# Designing a minibinder against a 3D domain-containing protein

The target was a 3D domain-containing protein from Bacteria candidate phyla.

Target sequence: MVAVSNPAEPVSFKKLKVIITGYSSTSWQTDNTPFITASGKYVEDGFVANNMLPFGTRVRIPELYGDKIFVVEDRMNSKKGYYHIDVWFEDYHQAKDFGAKITYIEVLEG

Starting binder sequence: MKKFKFSEEDQEKMLDVFASFLEEMRKNGDGDDDDEDREAFIDAFYRFVNEFEQSGGDIKDFGKEFKDYLKSIR

A model of the two together, with the target as the first chain:
Amino acid sequence: MVAVSNPAEPVSFKKLKVIITGYSSTSWQTDNTPFITASGKYVEDGFVANNMLPFGTRVRIPELYGDKIFVVEDRMNSKKGYYHIDVWFEDYHQAKDFGAKITYIEVLEG
Amino acid sequence: MKKFKFSEEDQEKMLDVFASFLEEMRKNGDGDDDDEDREAFIDAFYRFVNEFEQSGGDIKDFGKEFKDYLKSIR
Repeated sequence: MVAVSNPAEPVSFKKLKVIITGYSSTSWQTDNTPFITASGKYVEDGFVANNMLPFGTRVRIPELYGDKIFVVEDRMNSKKGYYHIDVWFEDYHQAKDFGAKITYIEVLEG
Repeated sequence: MKKFKFSEEDQEKMLDVFASFLEEMRKNGDGDDDDEDREAFIDAFYRFVNEFEQSGGDIKDFGKEFKDYLKSIR
């Protein structure tokens, strides 16, 4: 019998303070494959880069994006620390104007 | 996976120092920061954090020592 009932919803998540920045996939900003993330996926809205969390990890950025779910699918330069999130933007100027700031993220369990 | 070398509380204190100096840099640059200036500052921060951790620095001294570090690389 398949588990018909929904599994218990994960009720806990890790809250972390991070540096948060923006990036975009223009050829002059990135390598030879600007639209393919480190996880091998075509980049899209809702992807973030981070050097600590496994690919597929879901996060929220409540102060900036409310309930929106982001997914770690990319990496940053290896000299960047673990408490750093880079948010992907389709538009270069949006990424630039985002700048650099500090915020809390919520790392969803699972 | 890689372990964190600082407690979450210490990490937050270091990020607060980061934010305060970033804000000061923006005021001195008349409001806007260049991508290059921002990246250089972030790079300097990560280099300093690494050195500070290796030296066994006391978190209460982080801000003062970061300020001194920034002066030393001018």

Every structure, and every verdict on whether binding rose, fell or held, was computed rather than measured.

## Round 1: E12R/D16E/A19M

E12R/D16E/A19M greatly reduced predicted binding, so the starting sequence remained the working design. In the binder's first helix, Glu12 had rested against target Lys17, Asp16 had formed a salt bridge with that lysine, and Ala19 had met target Ile102. The variant could not be placed reliably. Arginine may have repelled the lysine, or methionine may have been too large.

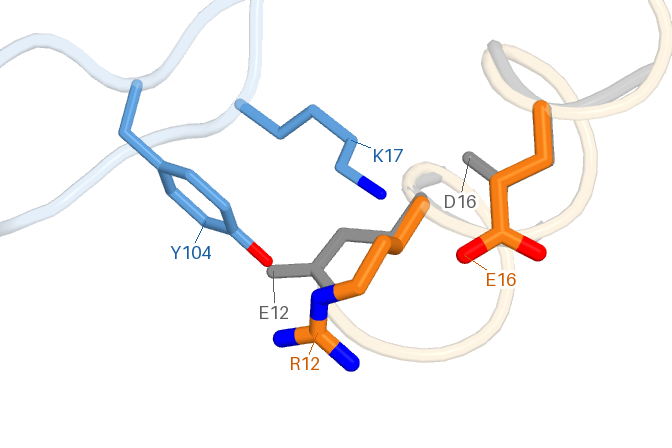
E12R and D16E are overlaid on the earlier pose near target Lys17 and Tyr104, with old side chains gray, new ones orange and target residues blue. The close-ups each come from a single predicted structure, whose polar contacts are dashed; the text follows the consensus of the predictions, so the two can differ.

## Round 2: K2N/D33K

K2N/D33K left predicted binding essentially unchanged and was not kept. Neither of these binder loop positions had held a steady contact. Afterwards Asn2 only grazed target Tyr82, and the reversed charge at binder position 33 found no lasting partner.

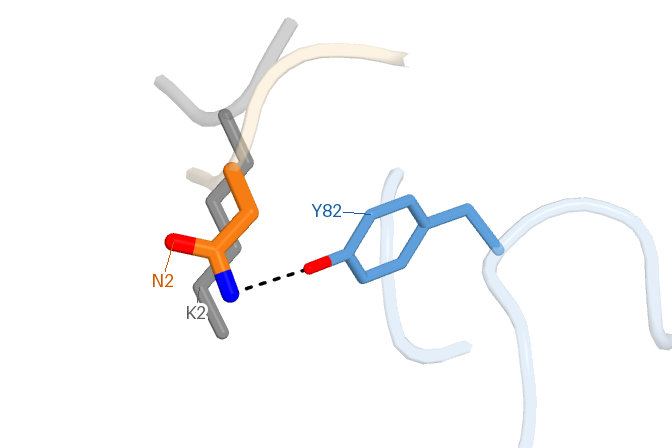
K2N is shown with target Tyr82.

## Round 3: F18M/R26M/E39D/D43T

With F18M/R26M/E39D/D43T, predicted binding fell sharply. Binder Phe18 had covered target Ile19 and Ile102, binder Arg26 had hydrogen-bonded to the backbone of target Ala100, and binder Asp43 had paired with target Lys79. The discarded variant gave no trustworthy complex, perhaps because hydrophobic and polar anchors were altered together.

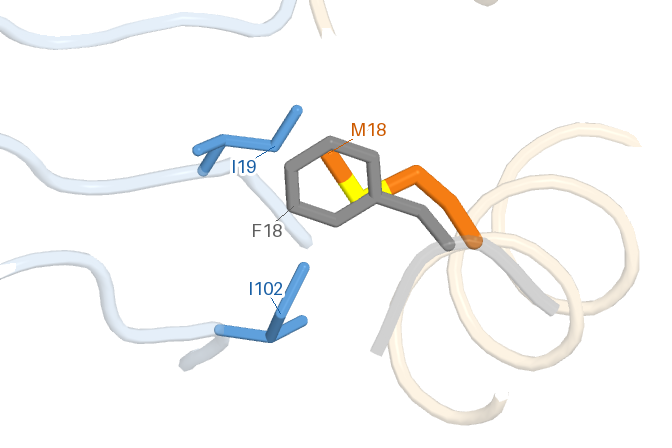
F18M is shown with target Ile19 and Ile102.

## Round 4: K3P/Q11M/R38E/Y46F

K3P/Q11M/R38E/Y46F improved predicted binding and became the working design. In the binder's second helix, Tyr46 had contacted target Lys80, Gly81 and His84, hydrogen-bonding to the histidine. Phe46 gave up that bond and lay against target Ile19, Gly81, Tyr83 and His84. Without its hydroxyl, the ring may have suited this more hydrophobic setting.

Binder Pro3 settled against target Tyr82, which lysine had only brushed, and binder Met11 kept the contact with target Tyr83. Binder Glu38 largely withdrew from target Gly99 and Ala100. Elsewhere, binder Glu8, Ile42 and Asp43 gained contacts with target Leu16, Ile19 and Lys80, respectively. No single substitution could be credited.

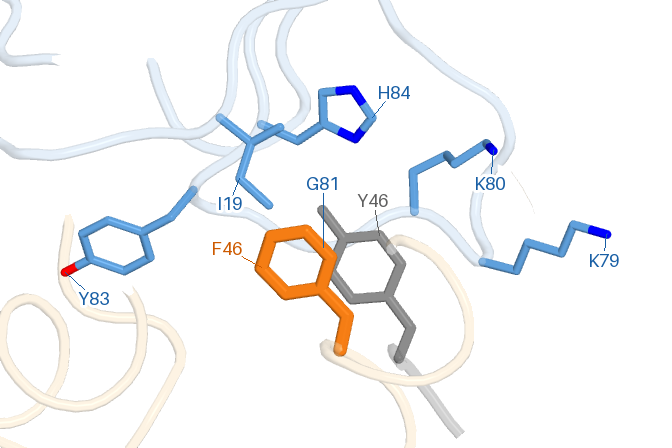
Y46F is shown with target Ile19, Lys80, Gly81, Tyr83 and His84.

## Round 5: K2N/F4Y/D35Y

After K2N/F4Y/D35Y, predicted binding improved, and all three substitutions were carried forward. Binder Asn2 made a hydrogen bond to target Tyr83. Binder Tyr4 lay against both target Tyr82 and Tyr83, where phenylalanine had reached only the latter, and binder Tyr35 leaned on target Lys96. K2N had made no such bond in round 2, so its role may have depended on its new loop neighbors.

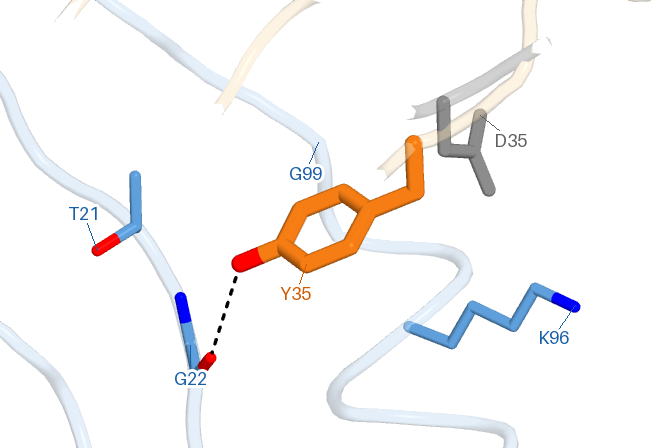
D35Y is shown with target Thr21, Gly22, Lys96 and Gly99.

## Round 6: A19D/L22F/E39V/I42L

A19D/L22F/E39V/I42L reduced predicted binding and was dropped. Binder Phe22 reached target Ala100, but the hydrogen bond from binder Arg26 to that residue disappeared. Binder Val39 could not maintain glutamate's salt bridge to target Lys80, and binder Asp19 put a charge against the nonpolar target Ile102. Any of these could have mattered. Binder Leu42 stayed on target Ile19.

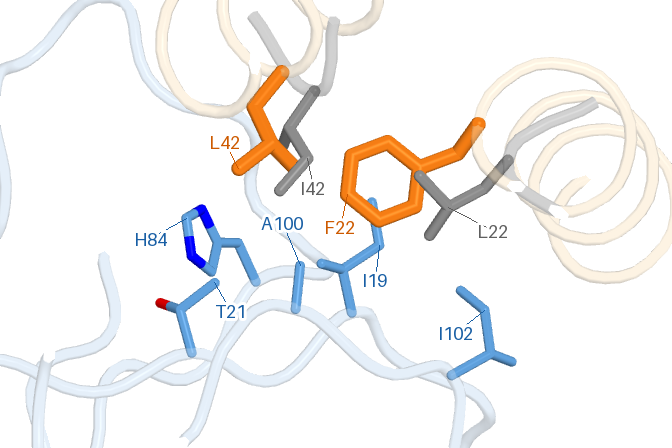
I42L and L22F are shown with target Ile19, Ala100 and Ile102.

## Round 7: E8D/R26E/F45M/F46L

For E8D/R26E/F45M/F46L, predicted binding was reduced, and the working design stood. The binder shifted on the target. Its Asp8 still paired with target Lys14 and its Met45 still met target Ile19, but binder Glu26 and Leu46 lost steady contact. Glutamate cannot donate arginine's hydrogen bond, and leucine probably could not replace the broad face of a ring.

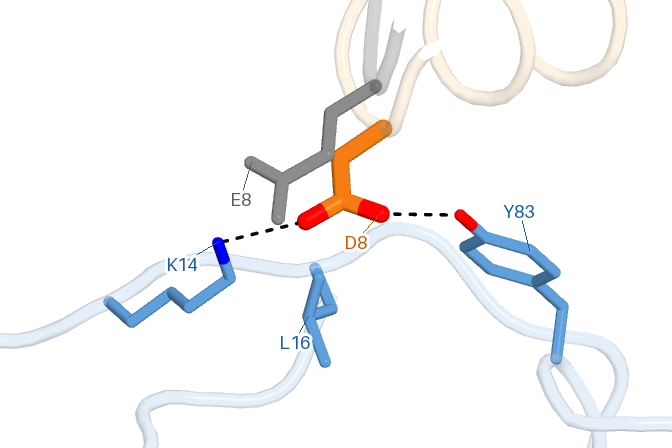
E8D is shown with target Lys14, Leu16 and Tyr83.

## Round 8: E53D/I59V

E53D/I59V improved predicted binding and entered the working design. These positions, in the binder's second and third helices, had no steady contact with the target before or after, and binder Tyr35 even lost its contact with target Lys96. The contacts did not explain the gain.

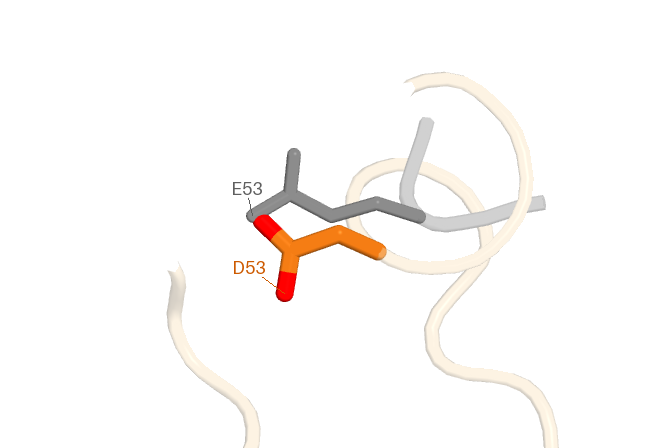
E53D is shown, with no target residue close enough to draw.

## Round 9: M1L/R26L/E39D/F46H

M1L/R26L/E39D/F46H gave reduced predicted binding and was set aside. Binder His46 hydrogen-bonded to target His84 and the backbone of target Lys80, but left target Ile19 and Tyr83. Binder Leu26 lost the bond to target Ala100, and the shorter binder Asp39 lost the salt bridge to target Lys80. The new hydrogen bonds apparently did not repay these losses.

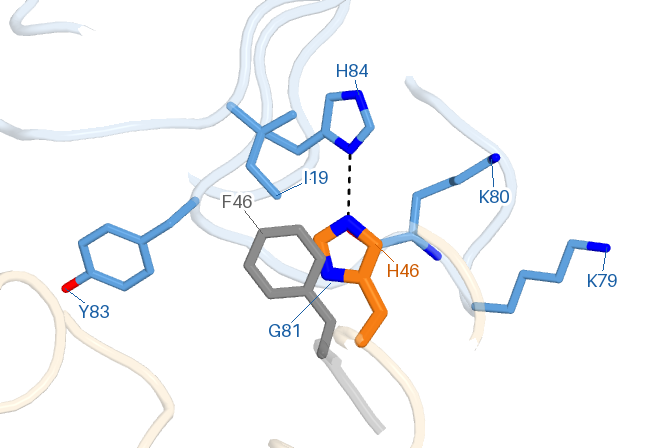
F46H is shown with target Ile19, Lys80, Gly81, Tyr83 and His84.

## Round 10: E8Y/I42L

With E8Y/I42L, predicted binding was greatly reduced, and neither substitution was kept. Binder Tyr8 spread over target Lys14, Leu16 and Tyr83, but lacked the charge for glutamate's salt bridge to the lysine. Binder Leu42 still contacted target Ile19. The lost charge pair was a plausible contributor, though the contacts did not account for so large a drop.

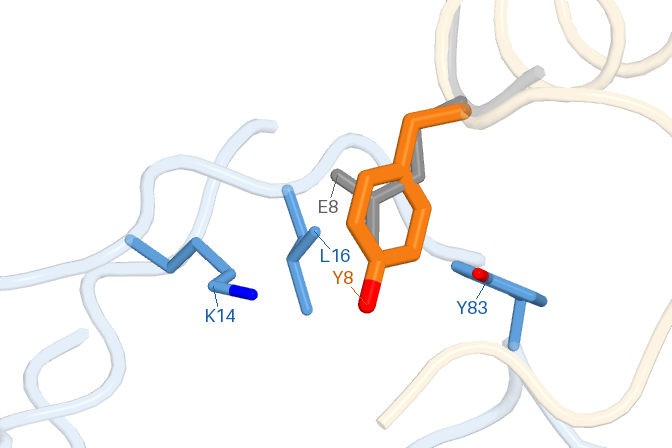
E8Y is shown with target Lys14, Leu16 and Tyr83.

## Round 11: N2H/P3N/F18Y/A19S

N2H/P3N/F18Y/A19S lowered predicted binding and was not adopted. Binder His2 kept the hydrogen bond to target Tyr83, and binder Tyr18 stayed over target Ile19 and Ile102. However, binder Asn3 lost proline's hold on target Met52 and Tyr82, binder Ser19 only skimmed target Ile102, and binder Arg26 released target Ala100. More polar side chains may have fitted these nonpolar surfaces less well.

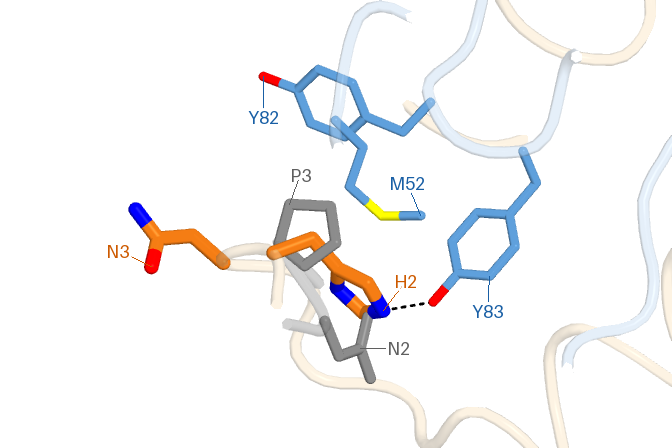
N2H and P3N are shown with target Met52, Tyr82 and Tyr83.

## Round 12: M11N/R26F

M11N/R26F reduced predicted binding, leaving the working design as it was. Binder Asn11 stayed against target Tyr83 and added a hydrogen bond to the backbone of target Lys17. Binder Phe26 could not replace arginine's bond to target Ala100, and binder Phe46 slipped off target Tyr83. Gaining a backbone bond in one place seemingly did not offset the losses in others.

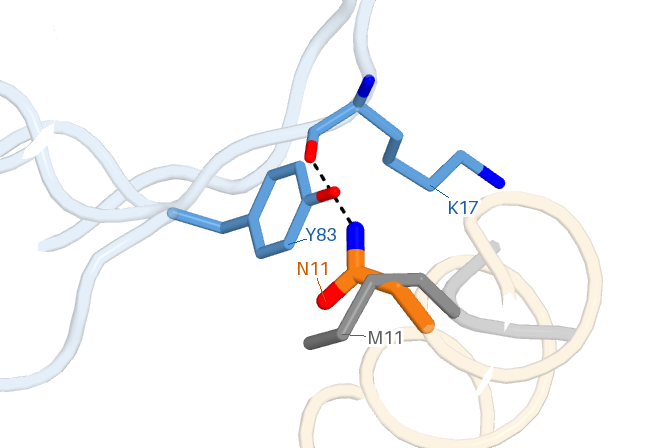
M11N is shown with target Lys17 and Tyr83.

## Round 13: P3W/F18E/F46W

Under P3W/F18E/F46W, predicted binding dropped steeply, and the variant was rejected. No dependable pose emerged, so only the old contacts offered clues. Binder Glu18 would have brought a charge to target Ile19 and Ile102. The tryptophans may have been too bulky for the spaces that binder Pro3 and Phe46 had filled beside target Tyr82 and Tyr83.

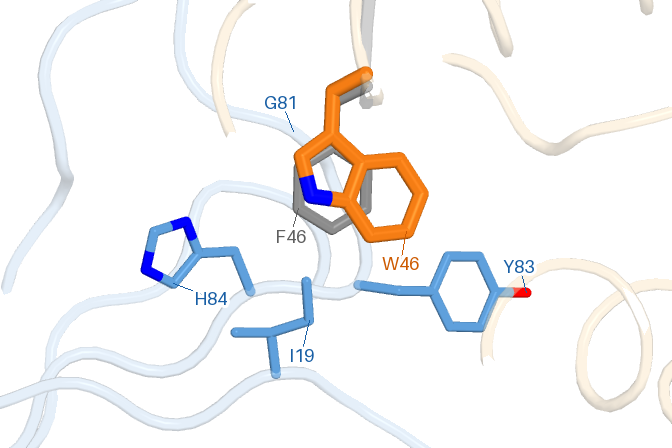
F46W is overlaid on the earlier pose with target Ile19, Gly81, Tyr83 and His84.

## Round 14: K13E/Q54E

After K13E/Q54E, predicted binding was about the same, and the pair was not carried forward. Neither of these binder helix positions engaged the target before or after. Extra negative charge seemed to offer little without a partner, even against a site rich in lysines.

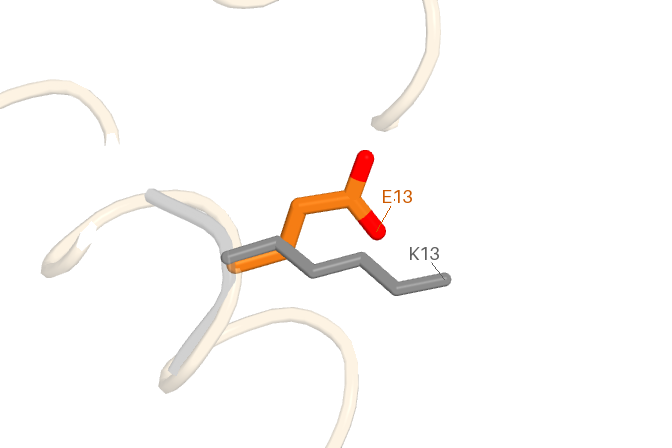
K13E is shown, with no target residue near enough to draw.

## Round 15: P3L/E8L

P3L/E8L reduced predicted binding and was discarded. Binder Leu3 preserved the contacts with target Met52 and Tyr82, although neighboring Asn2 lost its hydrogen bond to target Tyr83. Binder Leu8 touched target Leu16 and Tyr83 but could not pair with target Lys14. As in round 10, nonpolar contact appeared to be a poor exchange for that salt bridge.

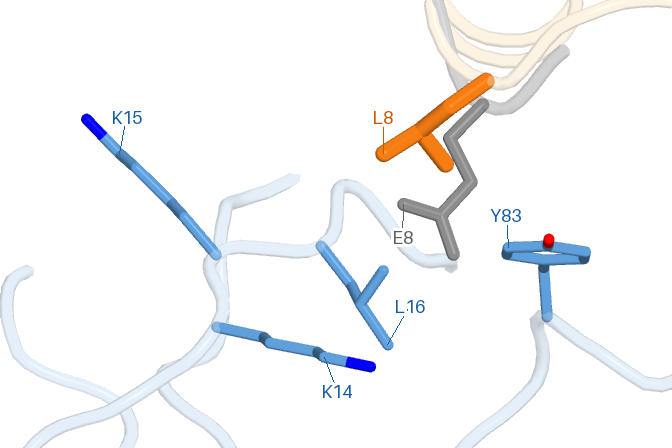
E8L is shown with target Lys14, Lys15, Leu16 and Tyr83.

## Round 16: Y4T/F46A

With Y4T/F46A, predicted binding declined, so both rings stayed in the working design. Binder Thr4 no longer reached target Tyr82 or Tyr83, and binder Asn2 and Pro3 lost contacts too. Binder Ala46 met only target Lys80, leaving the patch around target Ile19 and His84. Both replacements were probably too small for these surfaces.

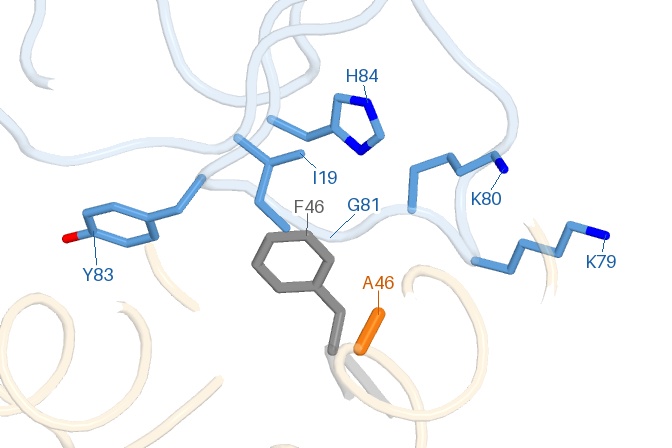
F46A is shown with target Ile19, Lys80, Gly81, Tyr83 and His84.

## Round 17: Y4K/I42V

Y4K/I42V led to reduced predicted binding and was not retained. Binder Val42 still reached target Ile19, but binder Lys4 made no steady contact. Binder Asn2 and Pro3 also let go of target Met52, Tyr82 and Tyr83. Together with round 16, this suggested that the ring at binder position 4 held the surrounding loop against the target.

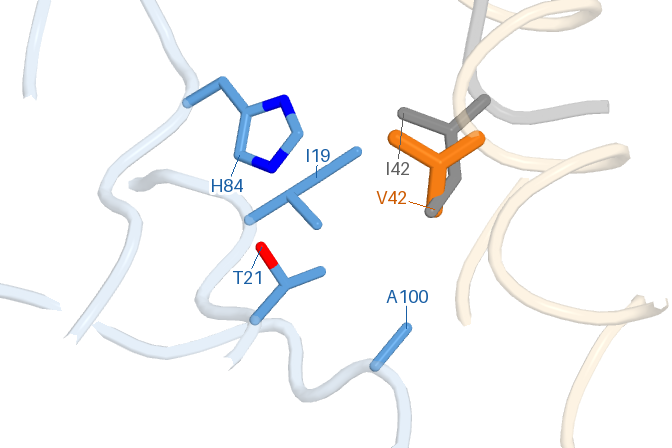
I42V is shown with target Ile19, Thr21, His84 and Ala100.

## Round 18: F18T/R26S/I42L/F45E

F18T/R26S/I42L/F45E weakened predicted binding and was dropped. Target Ile19 lost much of its cover: binder Thr18 and Phe46 no longer reached it, and binder Glu45 scarcely did, though binder Leu42 remained. Binder Ser26 also lacked the bond to target Ala100. Small or charged side chains probably matched this hydrophobic strand poorly.

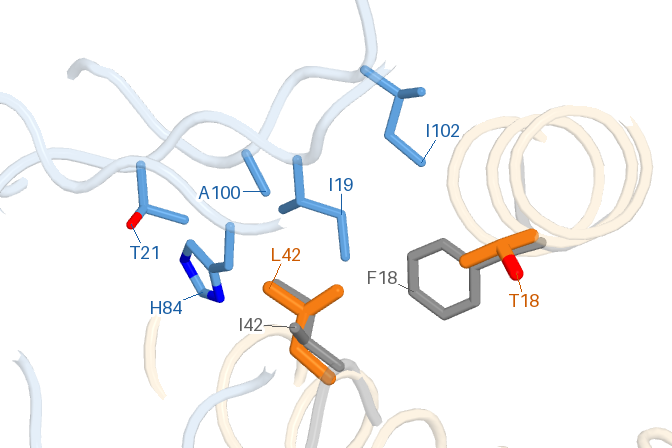
I42L and F18T are shown with target Ile19, Ala100 and Ile102.

## Round 19: M1D/P3L/E12L

For M1D/P3L/E12L, predicted binding was greatly reduced, and the working design was retained. The variant had no reliable placement. Binder Met1 had been peripheral, whereas binder Glu12 had lain against target Lys17 and hydrogen-bonded to target Tyr104. Since P3L had allowed a pose in round 15, losing that glutamate was a plausible cause, although it was not tested alone.

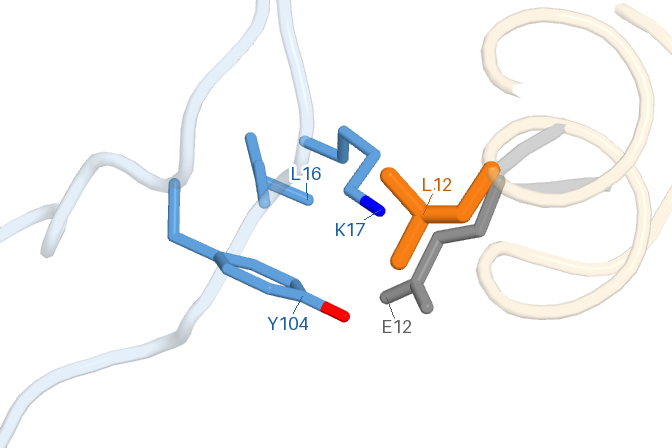
E12L is overlaid on the earlier pose with target Leu16, Lys17 and Tyr104.

## The final design and what the target wants

The best design was the one reached in round 8, with predicted binding greatly improved over the start. It carried K2N/K3P/F4Y/Q11M/D35Y/R38E/Y46F/E53D/I59V.

Final binder sequence: MNPYKFSEEDMEKMLDVFASFLEEMRKNGDGDDDYEDEEAFIDAFFRFVNEFDQSGGDVKDFGKEFKDYLKSIR

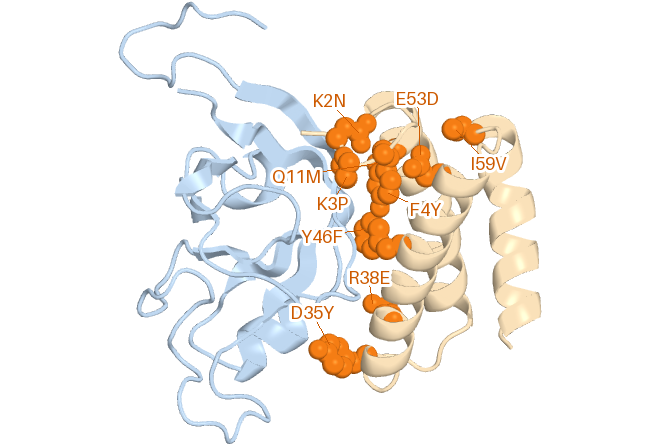
The final complex is shown with the target pale blue, the binder pale orange and the side chains that differ from the start as orange spheres.

Substitutions always came in groups, so preferences at single positions remained inferences. The predictions favored a hydrophobic center, with binder Leu15, Phe18, Ile42, Phe45 and Phe46 around target Ile19, and the small binder Ala19 against target Ile102. At binder position 46 they favored phenylalanine over smaller, larger or more polar side chains. Beside this center, they favored a binder loop with hydrogen-bonding Asn2, compact Pro3 and aromatic Tyr4, which joined binder Met11 around target Tyr82 and Tyr83.

At the rim, the predictions favored acidic binder residues facing target lysines: Glu8 for Lys14, Glu12 and Asp16 for Lys17, and Glu39 and Asp43 for Lys80. They also favored binder Arg26, a long hydrogen-bond donor to the backbone of target Ala100. They disfavored designs that put charge into the hydrophobic center, stripped away its aromatic rings or the one in the loop, or neutralized or reversed the charges at the rim.